Side-chain swaps in a nanobody against a Mucilaginibacter response regulator

A lysine, the only one in the binding site, sits in a loop just past a largely hydrophobic helix of the target, a response regulator transcription factor from Mucilaginibacter. All structures and binding changes described here were computational predictions, and none was checked by experiment.

Target sequence: MGKHIVLIEDEADILDSTTLLLEHAGFRVSGFKAFTTLEEIVALQPDCFLLDENLPGISGHIMCILFKSKPPTKDIPVVLISANPAIKQMAAIGEADAYVGKPFEIRELIDVLTRVMV

Starting nanobody sequence: DVQLVESGGGLVQAGGSLRLSCAASGFTISDSYLYWGRQAPGKGREWVSFIYVSTGKTAYASSVKGRFTISRDNAKNTLYLQMNNLKPEDTALYYCAKIGDVDFRESSFSWGQGTQVTVSS

Predicted complex (target, then binder):
Amino acid sequence: MGKHIVLIEDEADILDSTTLLLEHAGFRVSGFKAFTTLEEIVALQPDCFLLDENLPGISGHIMCILFKSKPPTKDIPVVLISANPAIKQMAAIGEADAYVGKPFEIRELIDVLTRVMV
Amino acid sequence: DVQLVESGGGLVQAGGSLRLSCAASGFTISDSYLYWGRQAPGKGREWVSFIYVSTGKTAYASSVKGRFTISRDNAKNTLYLQMNNLKPEDTALYYCAKIGDVDFRESSFSWGQGTQVTVSS
């Protein structure tokens, strides 16, 4: 039984492939194309959020700000993923725990996730 | 009931400035997550600027950073967007939005009707 990742990625192929790769690495993954309610998120008991930066309407680093401001989620690590070359700056603004640039090797993502969840 | 009413749009020459206002009612902005978005003709909606009012933390889309400034007046329960050095690509319907306190689905956000900004060359 591994750590539980909540993955939010609106591109279905990326969502599905990342889910499968992380599950093979021993994580439990709950994948979504869009954000849901605080109640539903808390019920999932996530150990880490894995958020694409480029989501429709609202970027991942802004939602990181929201999660860090809410008592039930403020202590849950957040990792941002993006092909955007400004991802380091966006992660700093959002106070994300880490970021991973696209394209990435799965081992890089696993190492980052393992590091933030200690 | 939550309401957001934008004003301050209009026609302006490239290089000009406008200040948009978003008057809020039905809630107090001082603890809110608010943003400005825009929608250009034939394009999808995009966020422009964000503020978490209680801490003053802000964020800007890269296309507007350094030119636009989000601010607020808690006593007037009003959000502002100062837009400087306007470009024709800034032409859009500008709207403000309140992100939900416990419902983070985009469809559940409270939206204003928008104010038109048109930048001519």
């Amino acid at each position: 039984m591994g750590k539980h990742i909540v993955l939010i990625e609106d591109e279905a192929d990326i969502l599905d492939s990342t889910t499968l790769l992380l599950e093979h690495a021993g994580f439990r993954v709950s994948g979504f194309k869009a954000f849901t309610t605080l109640e539903e998120i808390v019920a999932l008991q996530p150990d880490c959020f894995l958020l694409d930066e480029n989501l429709p309407g609202i970027s991942g680093h802004i939602m990181c700000i929201l999660f860090k401001s809410k008592p039930p989620t403020k202590d849950i690590p957040v990792v941002l993923i993006s092909a955007n070359p400004a991802i380091k700056q966006m992660a700093a603004i959002g106070e994300a725990d880490a970021y991973v640039g696209k394209p990435f090797e799965i081992r890089e993502l696993i190492d980052v996730l393992t590091r933030v969840m200690v | 009931d939550v309401q957001l009413v934008e004003s301050g749009g209009g026609l302006v020459q490239a290089g000009g400035s406008l200040r948009l206002s978003c008057a809020a009612s039905g809630f107090t902005i001082s603890d809110s997550y608010l943003y400005w978005g825009r929608q250009a003709p034939g394009k999808g909606r995009e966020w422009v600027s964000f503020i978490y009012v209680s801490t003053g933390k802000t964020a800007y889309a890269s296309s507007v950073k350094g030119r636009f400034t989000i601010s607020r007046d808690n006593a007037k329960n009003t959000l502002y967007l100062q837009m400087n050095n306007l470009k024709p690509e800034d032409t859009a319907l500008y709207y403000c939005a309140k992100i939900g306190d416990v419902d983070f689905r985009e469809s559940s956000f409270s939206w204003g009707q928008g104010t038109q900004v048109t930048v001519s060359s």

Residues were numbered sequentially along each chain, without an antibody scheme. Each variant was compared with the parent sequence, meaning the best design at that point.

The F50Y/F104V variant changed two nanobody phenylalanines. Phe50 in CDR2 lay against target Ile62, Ile65 and Leu66, while Phe104 in CDR3 sat among target Leu38, Ile41, Met63, Leu66, Phe67 and Lys70. Predicted affinity decreased sharply. No reliable binding mode emerged, and the effects of the two swaps could not be separated.

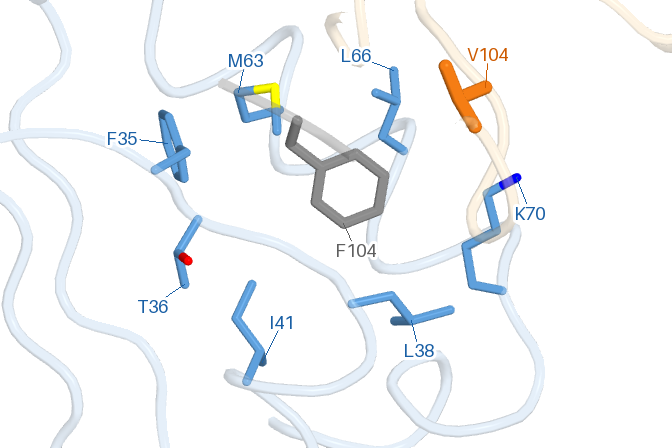
F104V overlaid on the parent pose, with the old side chain gray, the new one orange and target residues, including Leu38, Met63 and Leu66, blue. These views use one predicted model apiece and draw its polar contacts as dashes; the description keeps to bonds found in a majority of the models.

F50V replaced the ring resting on target Ile62, Ile65 and Leu66 with a short, branched side chain. This variant was expected to be a weaker binder. It could not be placed with confidence, perhaps because valine covered too little of the hydrophobic helix face.

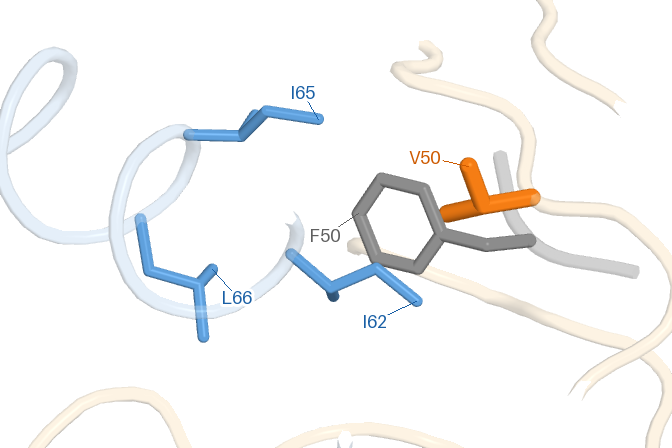
F50V with target Ile62, Ile65 and Leu66.

F50G removed the side chain from the same three helix residues altogether. The decrease in predicted affinity was large. The pose was again uncertain, but the order of phenylalanine, valine and glycine suggested that nonpolar bulk mattered here.

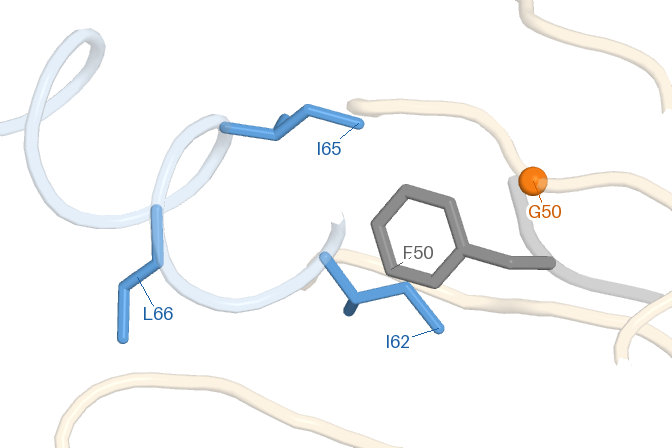
F50G with target Ile62, Ile65 and Leu66.

Y52L exchanged a CDR2 tyrosine that leaned on target Ser69. Predicted affinity was essentially unchanged, and the parent sequence was retained. Leu52 only grazed target Ile65 and Ser69, while nanobody Tyr33 traded packing against Ser69 for a hydrogen bond to target Lys70. The ring at position 52 therefore seemed dispensable.

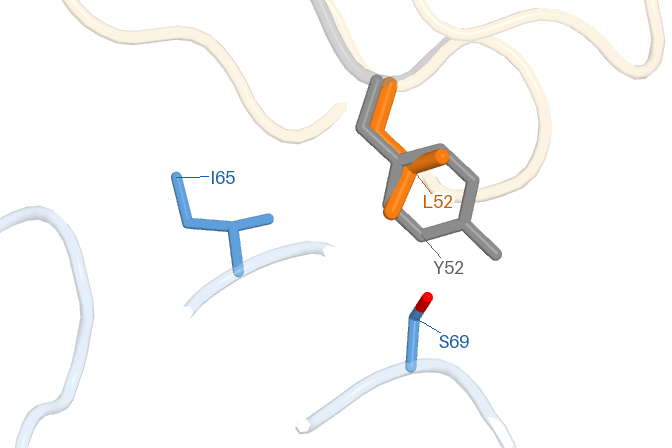
Y52L beside target Ile65 and Ser69.

F109Y added a hydroxyl to a CDR3 phenylalanine that had no consistent contact with the target. Predicted affinity increased, and the variant became the parent sequence. Tyr109 rested against target Ile58. Its polar tip may have suited a partly exposed position, although no hydrogen bond to the target appeared.

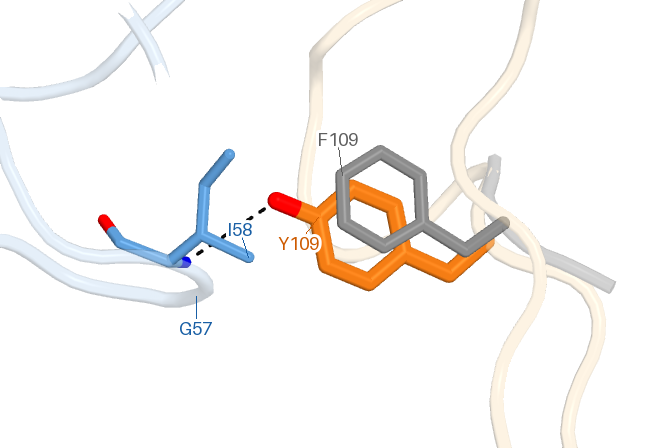
F109Y beside target Gly57 and Ile58.

Y109W enlarged the ring that touched target Ile58. The result was expected to be a weaker binder. Trp109 kept that contact, but nanobody Tyr35 and Ile99 lost their packing against Ile58, as did nanobody Glu106 against target Gly57. The indole may have displaced its neighbours, at a cost that a new hydrogen bond from Tyr35 to the Gly57 backbone did not repay.

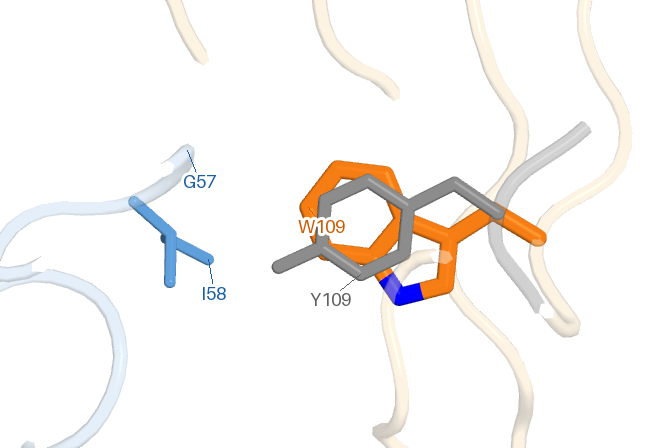
Y109W beside target Gly57 and Ile58.

R105K kept the positive charge of a CDR3 arginine lying against target Thr36. Predicted affinity decreased steeply. Lys105 still touched Thr36, nanobody Tyr35 gained a hydrogen bond to the target Gly57 backbone, and nanobody Glu106 reached target Pro56. These contacts did not explain the loss.

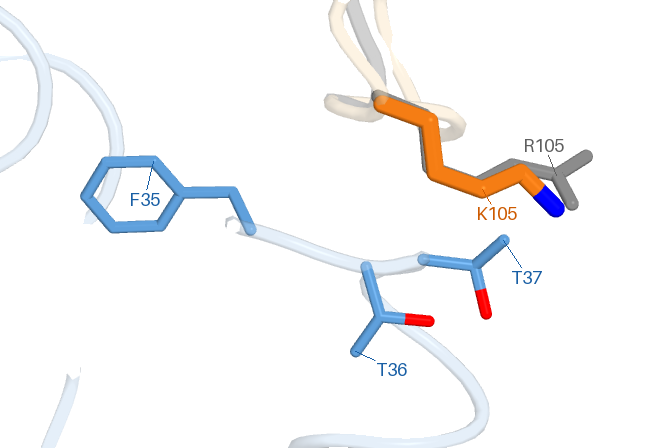
R105K with target Phe35, Thr36 and Thr37.

Y109I put an aliphatic side chain in place of the tyrosine on target Ile58. A decrease in predicted affinity followed. Ile109 touched target Gly57 and Ile58, and nanobody Glu106 met target Pro56, but nanobody Tyr35 lost contact with Ile58. A branched side chain possibly fitted this loop less well than a flat ring.

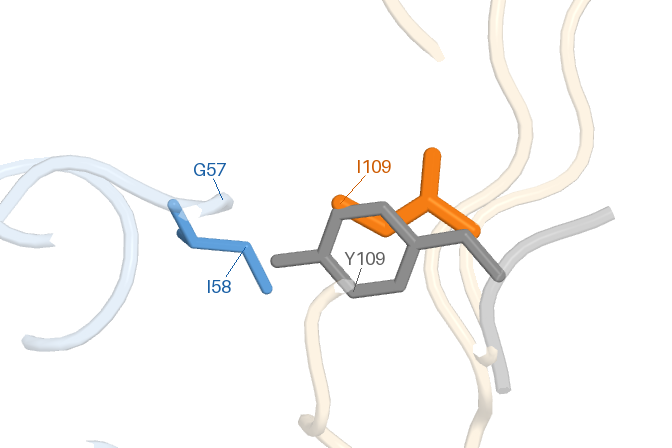
Y109I beside target Gly57 and Ile58.

F104R introduced a charge where phenylalanine occupied the pocket formed by target Leu38, Ile41, Met63, Leu66 and Phe67, its backbone hydrogen-bonded to that of target Thr36. The variant was expected to be a much weaker binder. No dependable pose was found, probably because burying a guanidinium group among nonpolar side chains is costly.

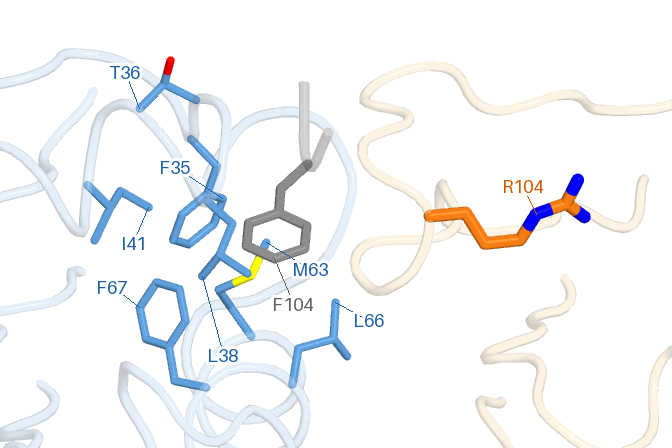
F104R overlaid on the parent pose, with target Leu38, Ile41, Met63, Leu66 and Phe67.

F104W placed a larger aromatic ring in the same hydrophobic pocket. This variant was expected to be a stronger binder and was carried forward. Trp104 kept the backbone bond to target Thr36 and contacted target Leu38, Met63, Leu66, Phe67 and Lys70, though no longer Ile41. The indole plausibly covered more nonpolar surface.

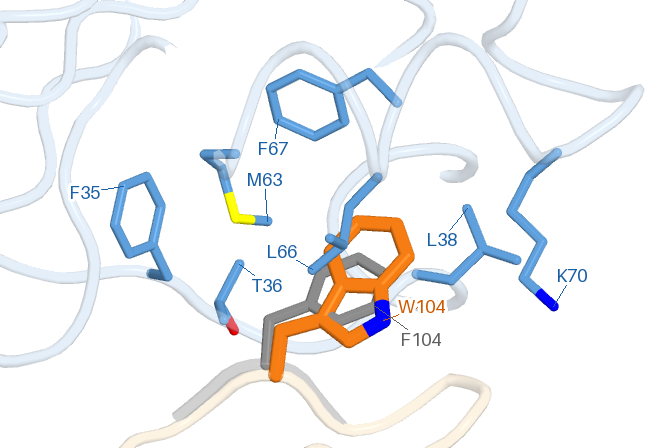
F104W among target Leu38, Met63, Leu66, Phe67 and Lys70.

Y33L/V102D altered two loops. Tyr33 in CDR1 touched target Leu66, Ser69 and Lys70 and hydrogen-bonded to Ser69, while Val102 in CDR3 held target Leu38 through packing and a backbone hydrogen bond. Predicted affinity decreased greatly. Leu33 reached only Leu66, which nanobody Phe50 no longer touched. Asp102 kept both Leu38 interactions and added a salt bridge to Lys70. The lost tyrosine contacts, a charge beside Leu38, or both could have been responsible.

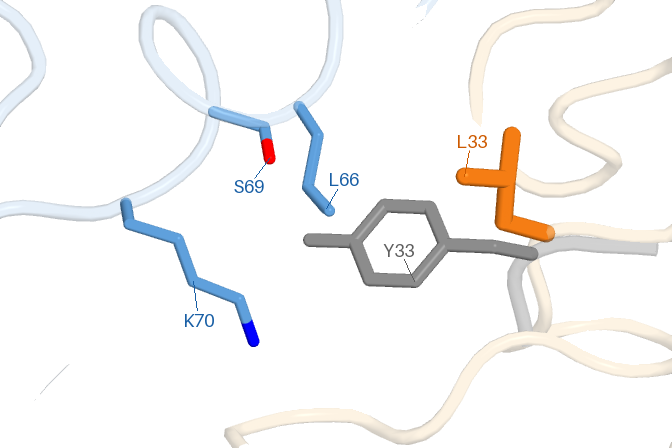
Y33L with target Leu66, Ser69 and Lys70.

R105S shortened the arginine that, in this parent sequence, lay along target Thr36 and Thr37. Predicted affinity decreased. Ser105 made only glancing contact with target Phe35 and Thr36. Lost packing could not be the whole explanation, since lysine had kept the Thr36 contact yet cost more in an earlier parent.

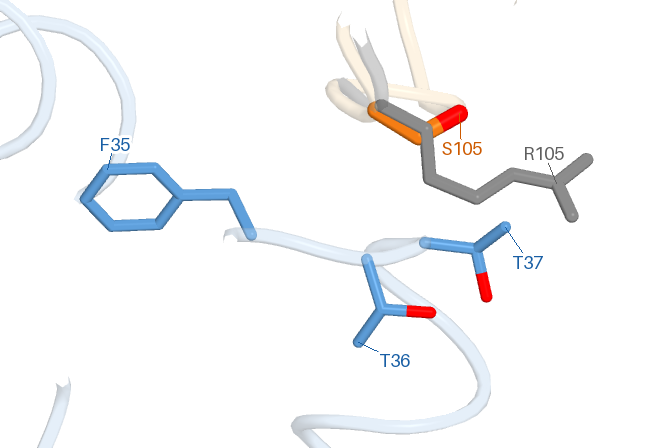
R105S with target Phe35, Thr36 and Thr37.

Y33V/W104Q replaced both the tyrosine bonded to target Ser69 and the tryptophan in the pocket between target Leu38 and the helix. The pair was expected to give a far weaker binder. The complex could not be modelled confidently, and either missing ring might have accounted for that.

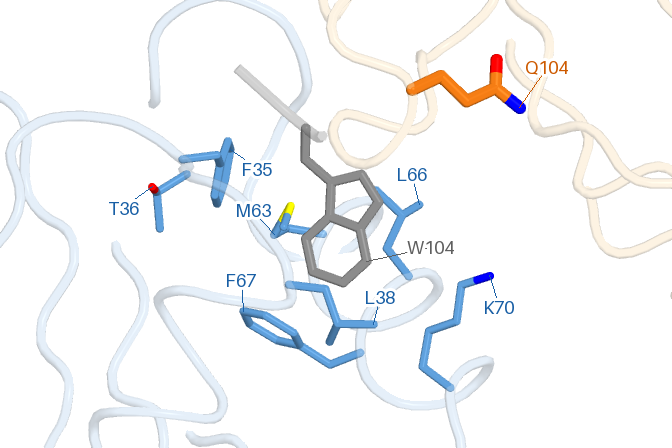
W104Q from the double variant, overlaid on the parent pose with target Leu38, Met63, Leu66 and Phe67.

W104Q alone left nanobody Tyr33 intact and removed the indole from target Leu38, Met63, Leu66, Phe67 and Lys70. Predicted affinity again decreased sharply, with no reliable pose. This swap was thus sufficient for a large loss, presumably because a polar amide matched the pocket poorly.

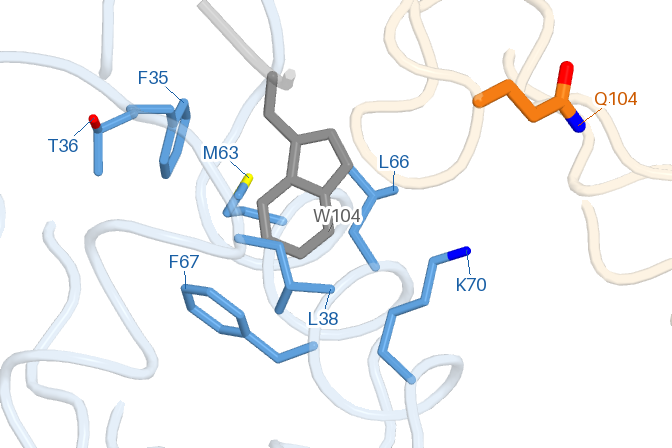
W104Q overlaid on the parent pose with target Leu38, Met63, Leu66 and Phe67.

Y35L/K57I changed Tyr35 in CDR1, which had no persistent target contact in this parent, and Lys57 in CDR2. That lysine touched target Ile65, hydrogen-bonded to the target Ile93 backbone and formed a salt bridge with target Glu95. Predicted affinity increased, and both swaps entered the parent sequence. Leu35 brushed target Ile58, Ile57 kept only the Ile65 contact, and nanobody Glu106 gained a hydrogen bond to the target Gly57 backbone. Nonpolar packing may have made up for the lost polar bonds, but neither swap could be credited alone.

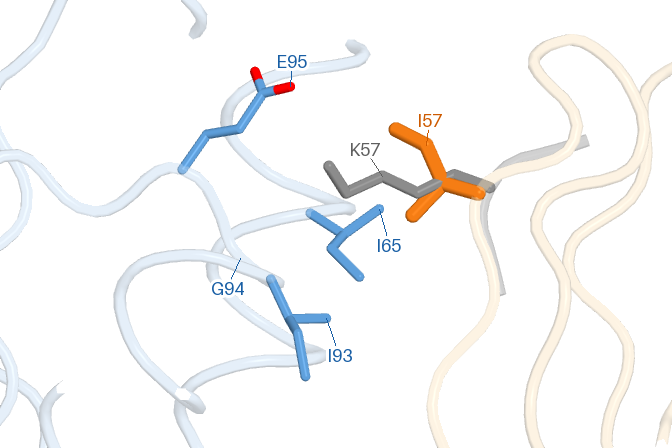
K57I with target Ile65, Ile93, Gly94 and Glu95.

D101I made a CDR3 aspartate hydrophobic where it had engaged target Lys70 through a salt bridge and a backbone hydrogen bond. The variant was expected to be a much weaker binder. Ile101 scarcely reached Lys70 and made neither bond, which suggested that this polar pairing was important.

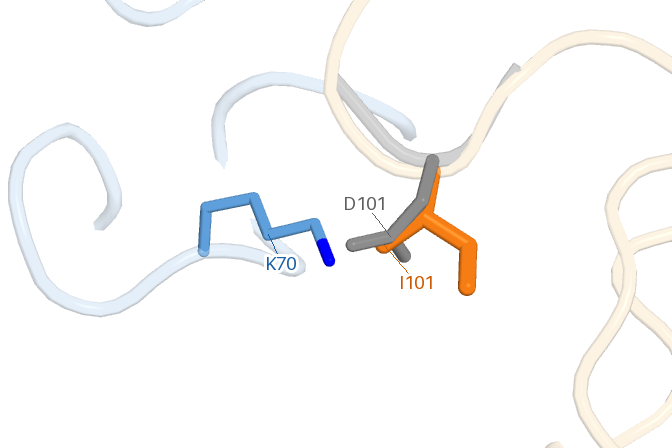
D101I beside target Lys70.

Y109S kept a hydroxyl but removed the ring, which in this parent only skimmed target Gly57 and Ile58. There was a large decrease in predicted affinity, and the pose became uncertain. Such light contacts did not account for the effect, so the ring may also have supported the shape of CDR3.

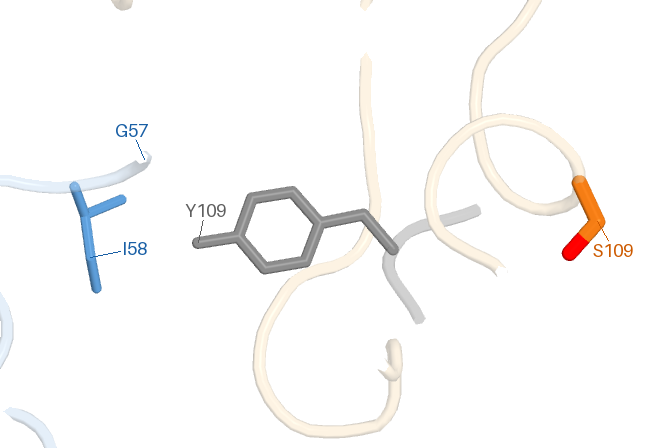
Y109S overlaid on the parent pose with target Gly57 and Ile58.

The best design overall carried Y35L/K57I/F104W/F109Y. It had a confidently modelled interface and was expected to be a far stronger binder than the starting nanobody.

Final sequence: DVQLVESGGGLVQAGGSLRLSCAASGFTISDSYLLWGRQAPGKGREWVSFIYVSTGITAYASSVKGRFTISRDNAKNTLYLQMNNLKPEDTALYYCAKIGDVDWRESSYSWGQGTQVTVSS

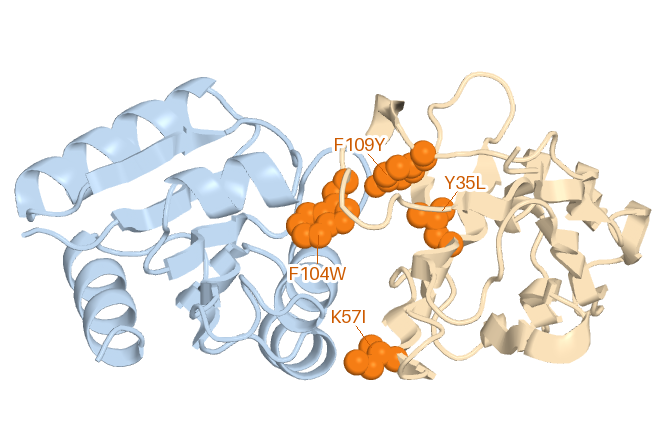
The final complex, with the target pale blue, the nanobody pale orange and the side chains that differ from the start as orange spheres.

Taken together, the predictions favored aromatic side chains on the target's hydrophobic surfaces. Nanobody position 104 did best with tryptophan, followed by phenylalanine, in the pocket around target Leu38, Met63, Leu66 and Phe67. Position 50 preferred phenylalanine on the helix face, and position 109 preferred tyrosine beside target Ile58. Among charged nanobody residues, the predictions favored Asp101 opposite target Lys70 and Arg105 beside target Thr36. Nanobody Tyr33, Val102, Leu35 and Ile57 were supported only by paired swaps, while position 52 tolerated leucine. The choices to avoid, by prediction, were arginine or glutamine at 104, small residues at 50, isoleucine at 101, lysine or serine at 105, and tryptophan, isoleucine or serine at 109.